Mutating a nanobody against a bacterial HxlR-type helix-turn-helix protein

The starting design is a 112-residue nanobody that lies across two helices and a strand-loop-strand segment of its target, a bacterial HTH hxlR-type domain-containing protein. All structures and binding effects here are model predictions, and experiments might show something different.

Target sequence: MTKEIDRNDRPCKDNCPCMDYCPLGSALRVVGGKWKIPILCALHQDGTTRYNELKRKISGITNTMLASSLKELEENGLIHREQYMEMPVRVEYTLTDICRDLMPILKQLADWGVQVHTSESPQAHTTE

Starting nanobody: EVQLVESGGGLVQAGGSLRLSCVASGIIDDMFLMAWYRQPPGNERDWVATIFDDETNYADSVKGRFTVSRDNAKNTLYLQMNSLEPEDTATYYCWDDDSEIWGQGTLVTVSS

The two are predicted to dock like this:
């Protein structure tokens, strides 16, 4: 057990919601917003991807929304950006190793999300 | 359909200045990743400058003399070229990453 575990870095296993320091809350803020999870999913599925390919894959995203989301993801260490100046120029993005560890967790969350919308019965699809 | 049209080329004496324009038509979104290239007579097309959002990058041979900028309200990319040298003589092309197209080019001739 390290001293970091004995301090404010302790997991919030015994007191949720956590007060001023919550690892879960911090993690959710890192991937939060409309666009970050779709970006991470695209990079996970396709590997290293060009900027313009990401834009085409994510329906409705603008250059401003994509660029700002990618900047935040890069600042938080979830993606790596590489820029090539030769012929023709391109900017490519790749998941970092720590982000690859996150993807199975996001998949489990997605699986739970599927279950949540089946409010009527286990056998029934949502009918409207 | 996206089209790029360069303009502003011409004949200029060494030490002079020119401003090139690249007007994009058919763009649905703001211009974000665009670049200038040049092809000297009898040579391959070389990278000159890139703009990505607000980030600019330049080839070592033009750094400090050339400035790339854009005006999204006019869908126009600019290249301000100062302190021109005869070695800058080339046809200048713009490139748009989103549409993956080239312009037709504009000739710049720098006389000594």
């Amino acid at each position: 057990m390290t001293k970091e575990i004995d301090r404010n870095d302790r997991p919030c296993k015994d007191n949720c919601p956590c007060m001023d320091y919550c690892p879960l809350g911090s993690a959710l803020r890192v991937v939060g917003g409309k666009w970050k999870i779709p970006i991470l999913c695209a990079l996970h599925q396709d590997g290293t991807t060009r900027y313009n390919e990401l834009k085409r894959k994510i329906s409705g995203i603008t250059n401003t929304m994509l660029a700002s989301s990618l900047k935040e993801l890069e600042e938080n260490g979830l993606i790596h950006r590489e820029q090539y100046m030769e012929m023709p120029v391109r900017v490519e993005y790749t998941l970092t190793d720590i982000c690859r560890d996150l993807m199975p967790i996001l998949k489990q969350l997605a699986d739970w999300g599927v279950q949540v919308h089946t409010s009527e019965s286990p056998q029934a699809h949502t009918t409207e | 359909e996206v089209q790029l049209v360069e303009s502003g080329g011409g004949l200029v004496q060494a030490g002079g200045s020119l401003r090139l324009s690249c007007v994009a038509s058919g763009i649905i979104d703001d211009m974000f990743l665009m670049a200038w290239y040049r092809q000297p007579p009898g040579n391959e097309r070389d990278w000159v400058a890139t703009i990505f959002d607000d980030e600019t990058n330049y080839a070592d041979s033009v750094k400090g003399r050339f400035t790339v900028s854009r005006d999204n309200a006019k869908n126009t990319l600019y290249l301000q070229m100062n302190s021109l040298e005869p070695e800058d003589t080339a046809t200048y092309y713009c490139w748009d990453d989103d549409s993956e197209i080239w312009g037709q080019g504009t000739l710049v001739t720098v006389s000594s």

Numbering runs sequentially along each chain and follows no antibody scheme. The binder's CDR1 rests on the target helix carrying Asn63 and Ala67 and also reaches the strand at Val91. CDR2 meets target Tyr51 and Arg81, while an acidic CDR3 faces target Arg50, Asn52, Lys55 and Arg56. The target loop from Met85 to Val89 lies against binder Trp95 and the framework residues Tyr37, Arg45, Trp47 and Trp102. Each mutant is compared with the template, meaning the best design so far.

The first mutant, T50V in CDR2, is predicted to be advantageous. The binder's threonine only grazes target Gln83, Met85 and Val89, whereas valine settles against Met85 and Val89, although binder Ala35 loses touch with Val89. Swapping a hydroxyl for a methyl keeps the shape and probably suits these nonpolar neighbours better. This mutant becomes the template.

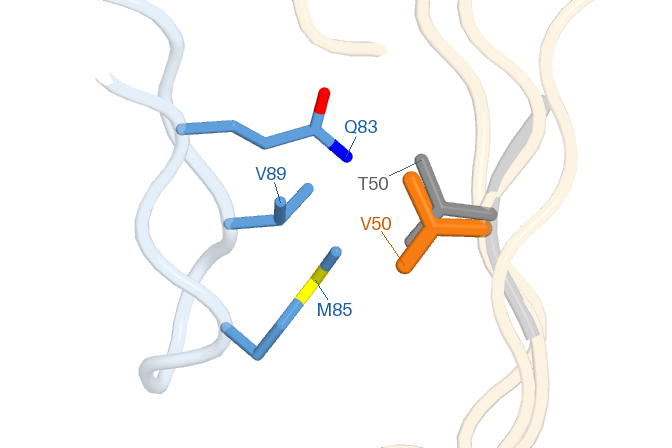
T50V beside target Gln83, Met85 and Val89, with the old side chain in gray, the new one in orange and target residues in blue. Dashes in these pictures mark polar contacts in a single prediction; only those that persist from model to model count as bonds in the text.

V50S/E100N is predicted to be damaging. Serine gives up the close fit to target Met85 and Val89. In CDR3, asparagine keeps neither the glutamate's salt bridge to target Arg56 nor its hydrogen bond to Asn52. Either mutation could account for the result.

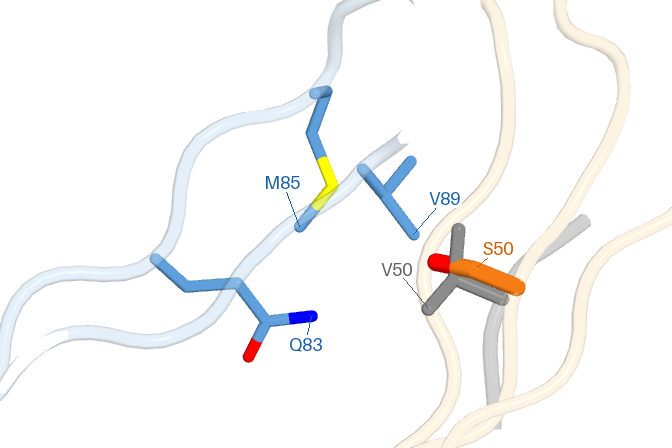
V50S with target Gln83, Met85 and Val89.

For L33T in CDR1, the prediction is severely damaging. Leucine lies against target Val91, but the shorter, more polar threonine finds no lasting partner, and binder Asp97 also loosens its hold on target Asn52. Polar contacts gained elsewhere apparently cannot replace a hydrophobic side chain reaching the strand.

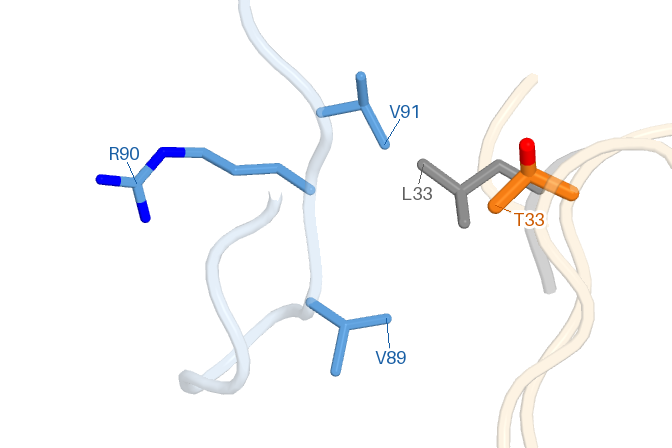
L33T with target Val89, Arg90 and Val91.

W95M in CDR3 is also predicted to be severely damaging. Tryptophan rests against target Pro88, a contact methionine does not maintain, and binder Tyr37 loses its hydrogen bond to the backbone of target Glu86. Proline sits well on aromatic faces, so the broad ring may help seat the whole loop.

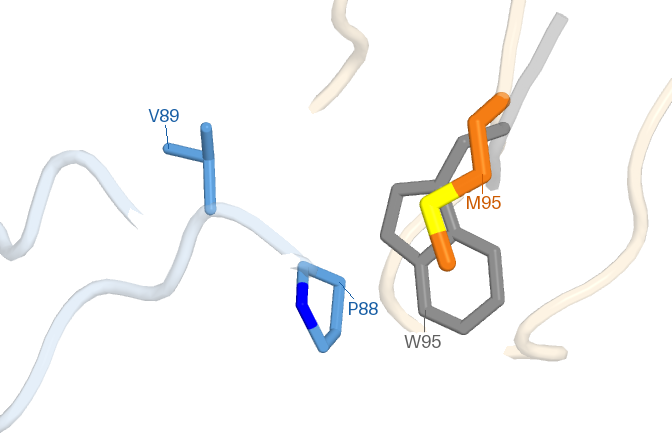
W95M with target Pro88 and Val89.

L33F is predicted to be tolerated, with no clear change. Phenylalanine extends leucine's contact with target Val91 to Val89 and Arg90, while binder Asp29 loses some of its contacts around target Lys55, Thr62 and Asn63. There seems to be room for a larger hydrophobe but no net reward, and the template keeps leucine.

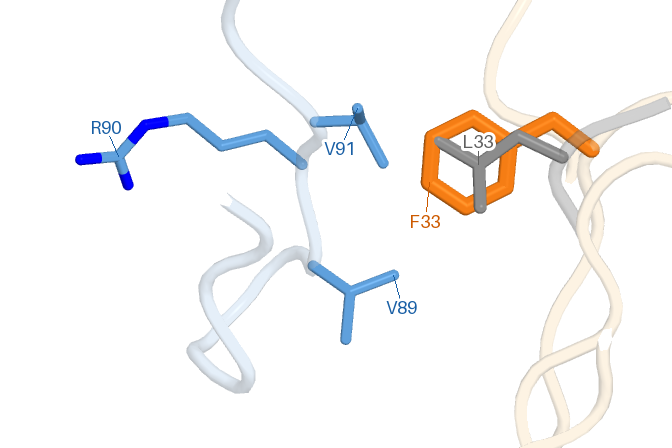
L33F against target Val89, Arg90 and Val91.

D97G, in CDR3, is predicted to be damaging. The aspartate forms a salt bridge with target Arg50 and hydrogen-bonds to Asn52 through both side chain and backbone. Glycine merely brushes Asn52. The lost polar contacts are the likely cause, and a more flexible backbone may add to the cost.

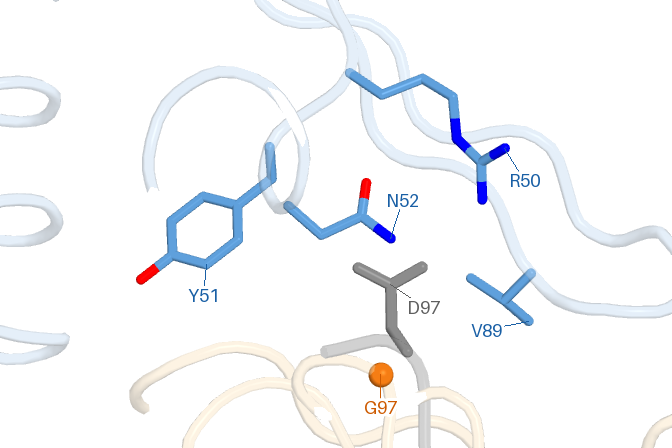
D97G near target Arg50, Tyr51 and Asn52.

In CDR1, F32I is predicted to be advantageous. Both side chains touch target Tyr51, Asn63 and Ala67, so their partners alone do not explain the gain. The more compact isoleucine may fit better against the helices, and binder Asp98 now hydrogen-bonds to target Asn63. The mutation joins T50V in the template.

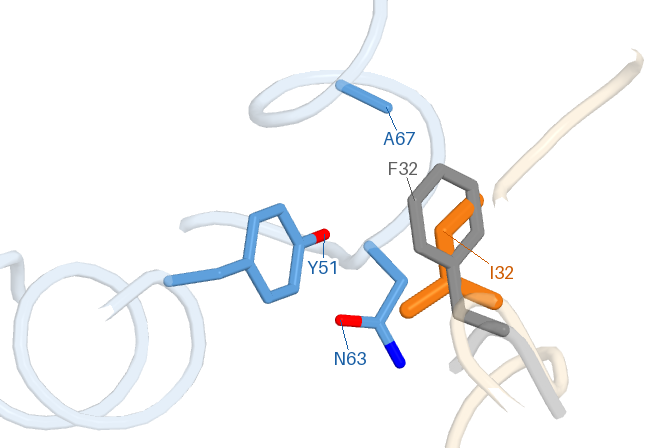
F32I among target Tyr51, Asn63 and Ala67.

The double mutant D30Y/F52Y is predicted to be tolerated, about level with the template. Binder position 30 keeps its backbone hydrogen bond to target Asn63 but loses the bond to Thr64. The tyrosine at 52, in CDR2, keeps phenylalanine's contacts with target Tyr51, Arg81 and Val91 and adds a hydrogen bond to Tyr93. The effects may cancel or may both be small, and neither mutation is kept.

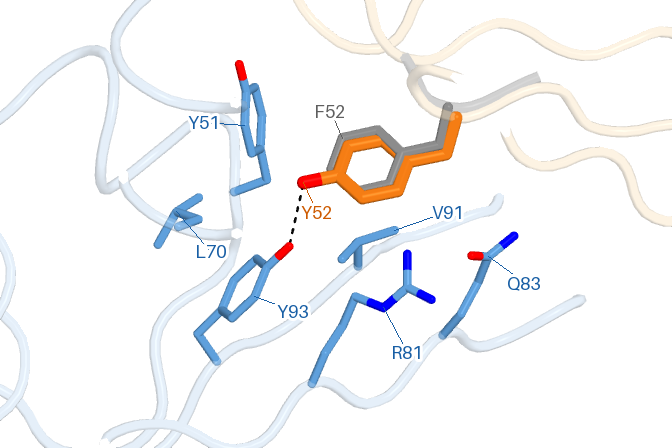
F52Y with target Tyr51, Arg81, Val91 and Tyr93.

D30I/M34A, both in CDR1, is predicted to be advantageous. Isoleucine retains the backbone hydrogen bond to target Asn63 and drops aspartate's bond to Thr64, while neither methionine nor alanine at 34 engages the target. The contacts do not explain the improvement. The shape of CDR1 may be involved, but neither mutation can be credited alone. Both enter the template.

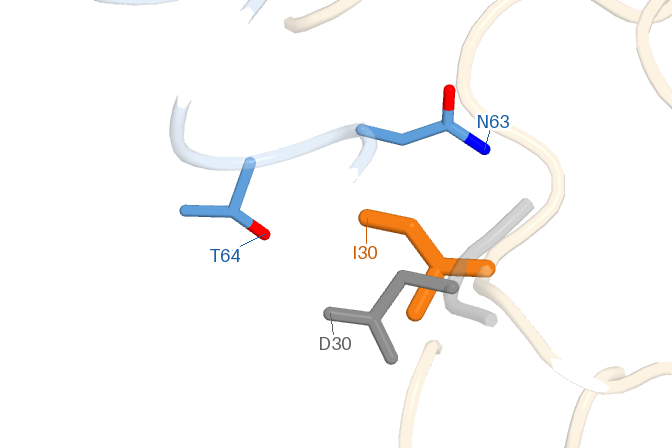
D30I beside target Asn63 and Thr64.

The prediction for L33M/E100W is damaging. Methionine spreads over target Val89, Arg90 and Val91, much as phenylalanine did. Tryptophan only skims target Arg50 and Asn52, forfeiting glutamate's salt bridge to Arg56 and hydrogen bond to Asn52. The lost acid is the more plausible cause, though the pair does not isolate it.

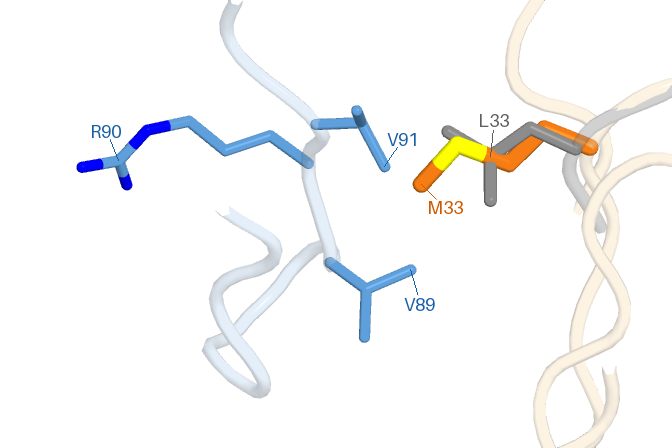
L33M along target Val89, Arg90 and Val91.

I32G is predicted to be damaging. Isoleucine fills the space by target Tyr51, Asn63 and Ala67, whereas glycine has only faint contact with the first two. Binder Asp98 also loses its hydrogen bond to target Asn63. Isoleucine's earlier advantage over phenylalanine therefore seems to reflect fit, since shrinking further does not help.

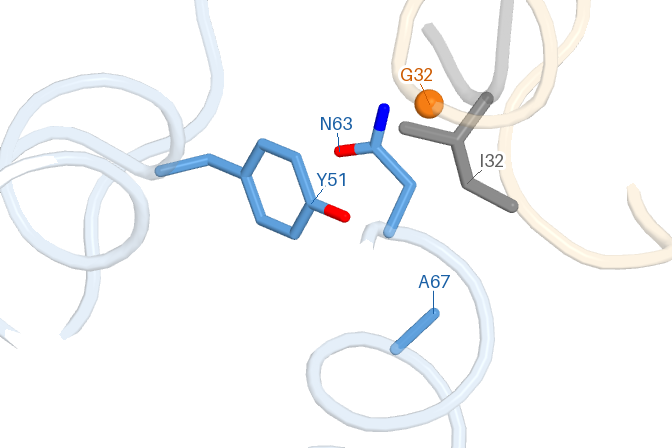
I32G with target Tyr51, Asn63 and Ala67.

D53N in CDR2 is predicted to be tolerated and makes little difference. Aspartate sits at the fringe of target Ala67 and Lys71, and asparagine makes firmer contact with Ala67. The charge appears to contribute little despite the nearby lysine. The template stays as it is.

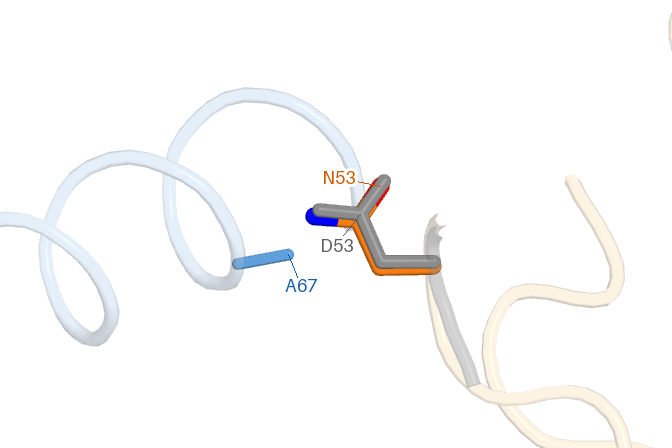
D53N next to target Ala67.

I32G/N57T is predicted to be damaging. Glycine again vacates the space by target Tyr51, Asn63 and Ala67. In CDR2, threonine stays against target Met85 but lacks asparagine's hydrogen bond to Gln83. Since I32G is damaging alone, this mutant shows only that N57T does not rescue it.

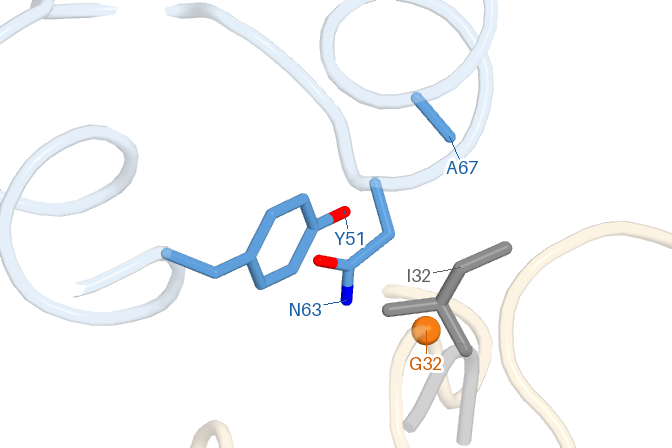
I32G, from the double mutant, with target Tyr51, Asn63 and Ala67.

On its own, F52Y is predicted to be tolerated, with no clear gain. Either ring touches target Tyr51, Arg81, Val91 and Tyr93, and the hydroxyl again bonds to Tyr93. A new hydrogen bond may only repay the cost of pulling its partners away from water. Phenylalanine stays.

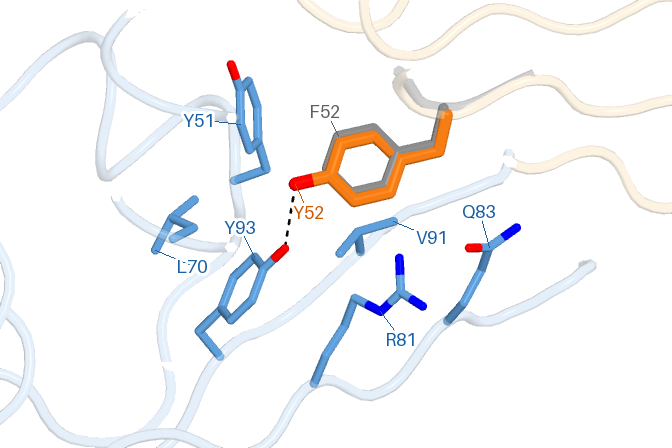
F52Y among target Tyr51, Arg81, Val91 and Tyr93.

I30Q/I32H is predicted to be damaging. Glutamine keeps the backbone bond to target Asn63, lies closer against that residue and adds a hydrogen bond to Thr64. Histidine touches target Tyr51, Asn63 and Ala67, as isoleucine does. The added contacts do not explain the decline. Burying a polar ring at 32 may be costly, but both isoleucines change together.

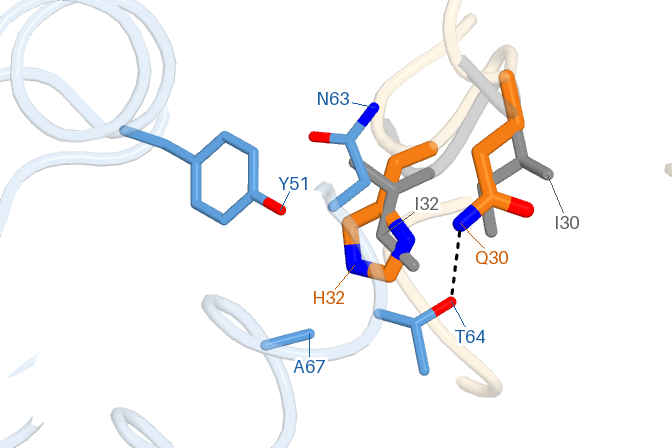
I30Q/I32H with target Tyr51, Asn63, Thr64 and Ala67.

In CDR3, D97S/D98G is predicted to be damaging. Serine preserves the hydrogen bonds to target Asn52 but cannot form the salt bridge to Arg50. Glycine at 98 loses both the salt bridge to target Lys55 and the hydrogen bond to Asn63. This basic patch seems to favor acids, though the share of each is unresolved.

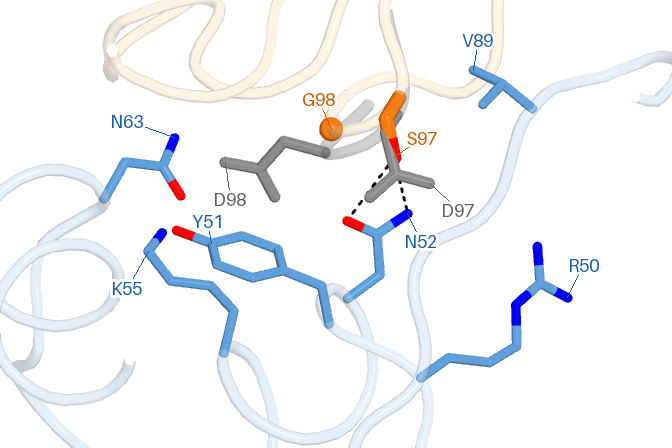
D97S/D98G facing target Arg50, Asn52, Lys55 and Asn63.

F52L is predicted to be tolerated, leaving the design about even. Leucine holds target Tyr51 and Arg81 but no longer reaches Val91 or Tyr93, while binder Leu33 picks up contact with target Tyr51. An aromatic ring appears dispensable here, perhaps because neighbours adjust. The template is unchanged.

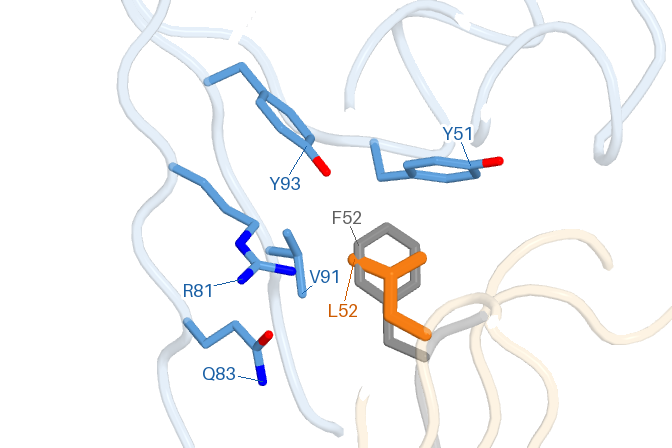
F52L with target Tyr51, Arg81, Val91 and Tyr93.

L33D is predicted to be severely damaging. Leucine's contact with target Val91 gives way to a glancing approach to Tyr51 and Val91. Binder Phe52 trades target Tyr51 and Arg81 for Gln83 and Val89, and binder Tyr37 loses its bond to the target's Glu86 backbone. As with threonine, a short polar side chain at this largely nonpolar site seems to disturb the wider interface.

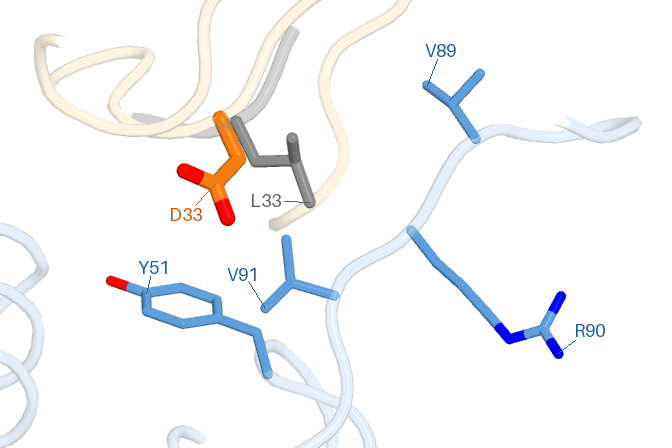
L33D near target Tyr51, Val89, Arg90 and Val91.

D29S/N57E is predicted to be damaging. In CDR1, aspartate forms a salt bridge with target Lys55, lies against Thr62 and Asn63 and bonds to the Asn63 backbone, while serine keeps only marginal contact. Glutamate at 57 still touches target Met85 but loses the hydrogen bond to Gln83. Both losses could matter.

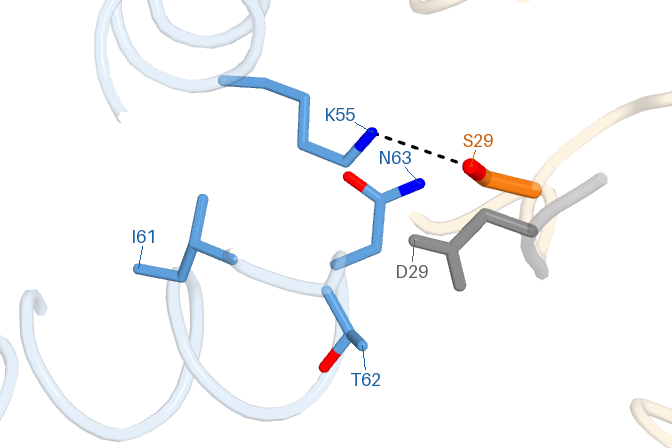
D29S with target Lys55, Thr62 and Asn63.

The best design overall is the template carrying D30I/F32I/M34A/T50V. It is predicted to be far better than the start, and its interface is modelled with confidence.

Final nanobody: EVQLVESGGGLVQAGGSLRLSCVASGIIDIMILAAWYRQPPGNERDWVAVIFDDETNYADSVKGRFTVSRDNAKNTLYLQMNSLEPEDTATYYCWDDDSEIWGQGTLVTVSS

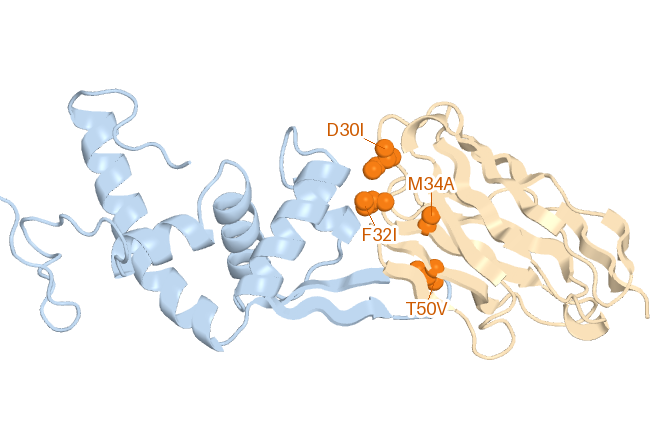
The final complex, with the target in pale blue, the binder in pale orange and the side chains that differ from the start as orange spheres.

For this target, the predictions favor well-fitted hydrophobic side chains along the strands and their connecting loop. Binder positions 33 and 95 are the most sensitive of those tested. Position 33 wants leucine or phenylalanine against target Val91, and position 95 favors tryptophan on Pro88. Valine at binder 50 suits target Met85 and Val89, and isoleucine at binder 32 is preferred to phenylalanine or glycine by target Tyr51, Asn63 and Ala67. Binder position 52 accepts phenylalanine, tyrosine or leucine, and 53 takes aspartate or asparagine. Ile30 and Ala34 are supported only as a pair, and the binder's framework contacts with the target loop remain untested.

The predictions also favor acids opposite the target's basic patch: binder Asp97 with Arg50, Asp29 and Asp98 with Lys55, and Glu100 with Arg56. Only Asp97 is tested alone, but every mutant that removes one of these acids is predicted to be damaging. The changes to avoid are stripping those charges, placing short polar residues at 33, emptying position 32 and replacing the ring at 95 with a flexible chain. An extra hydrogen bond or a wider spread of contacts is not by itself enough to improve predicted binding.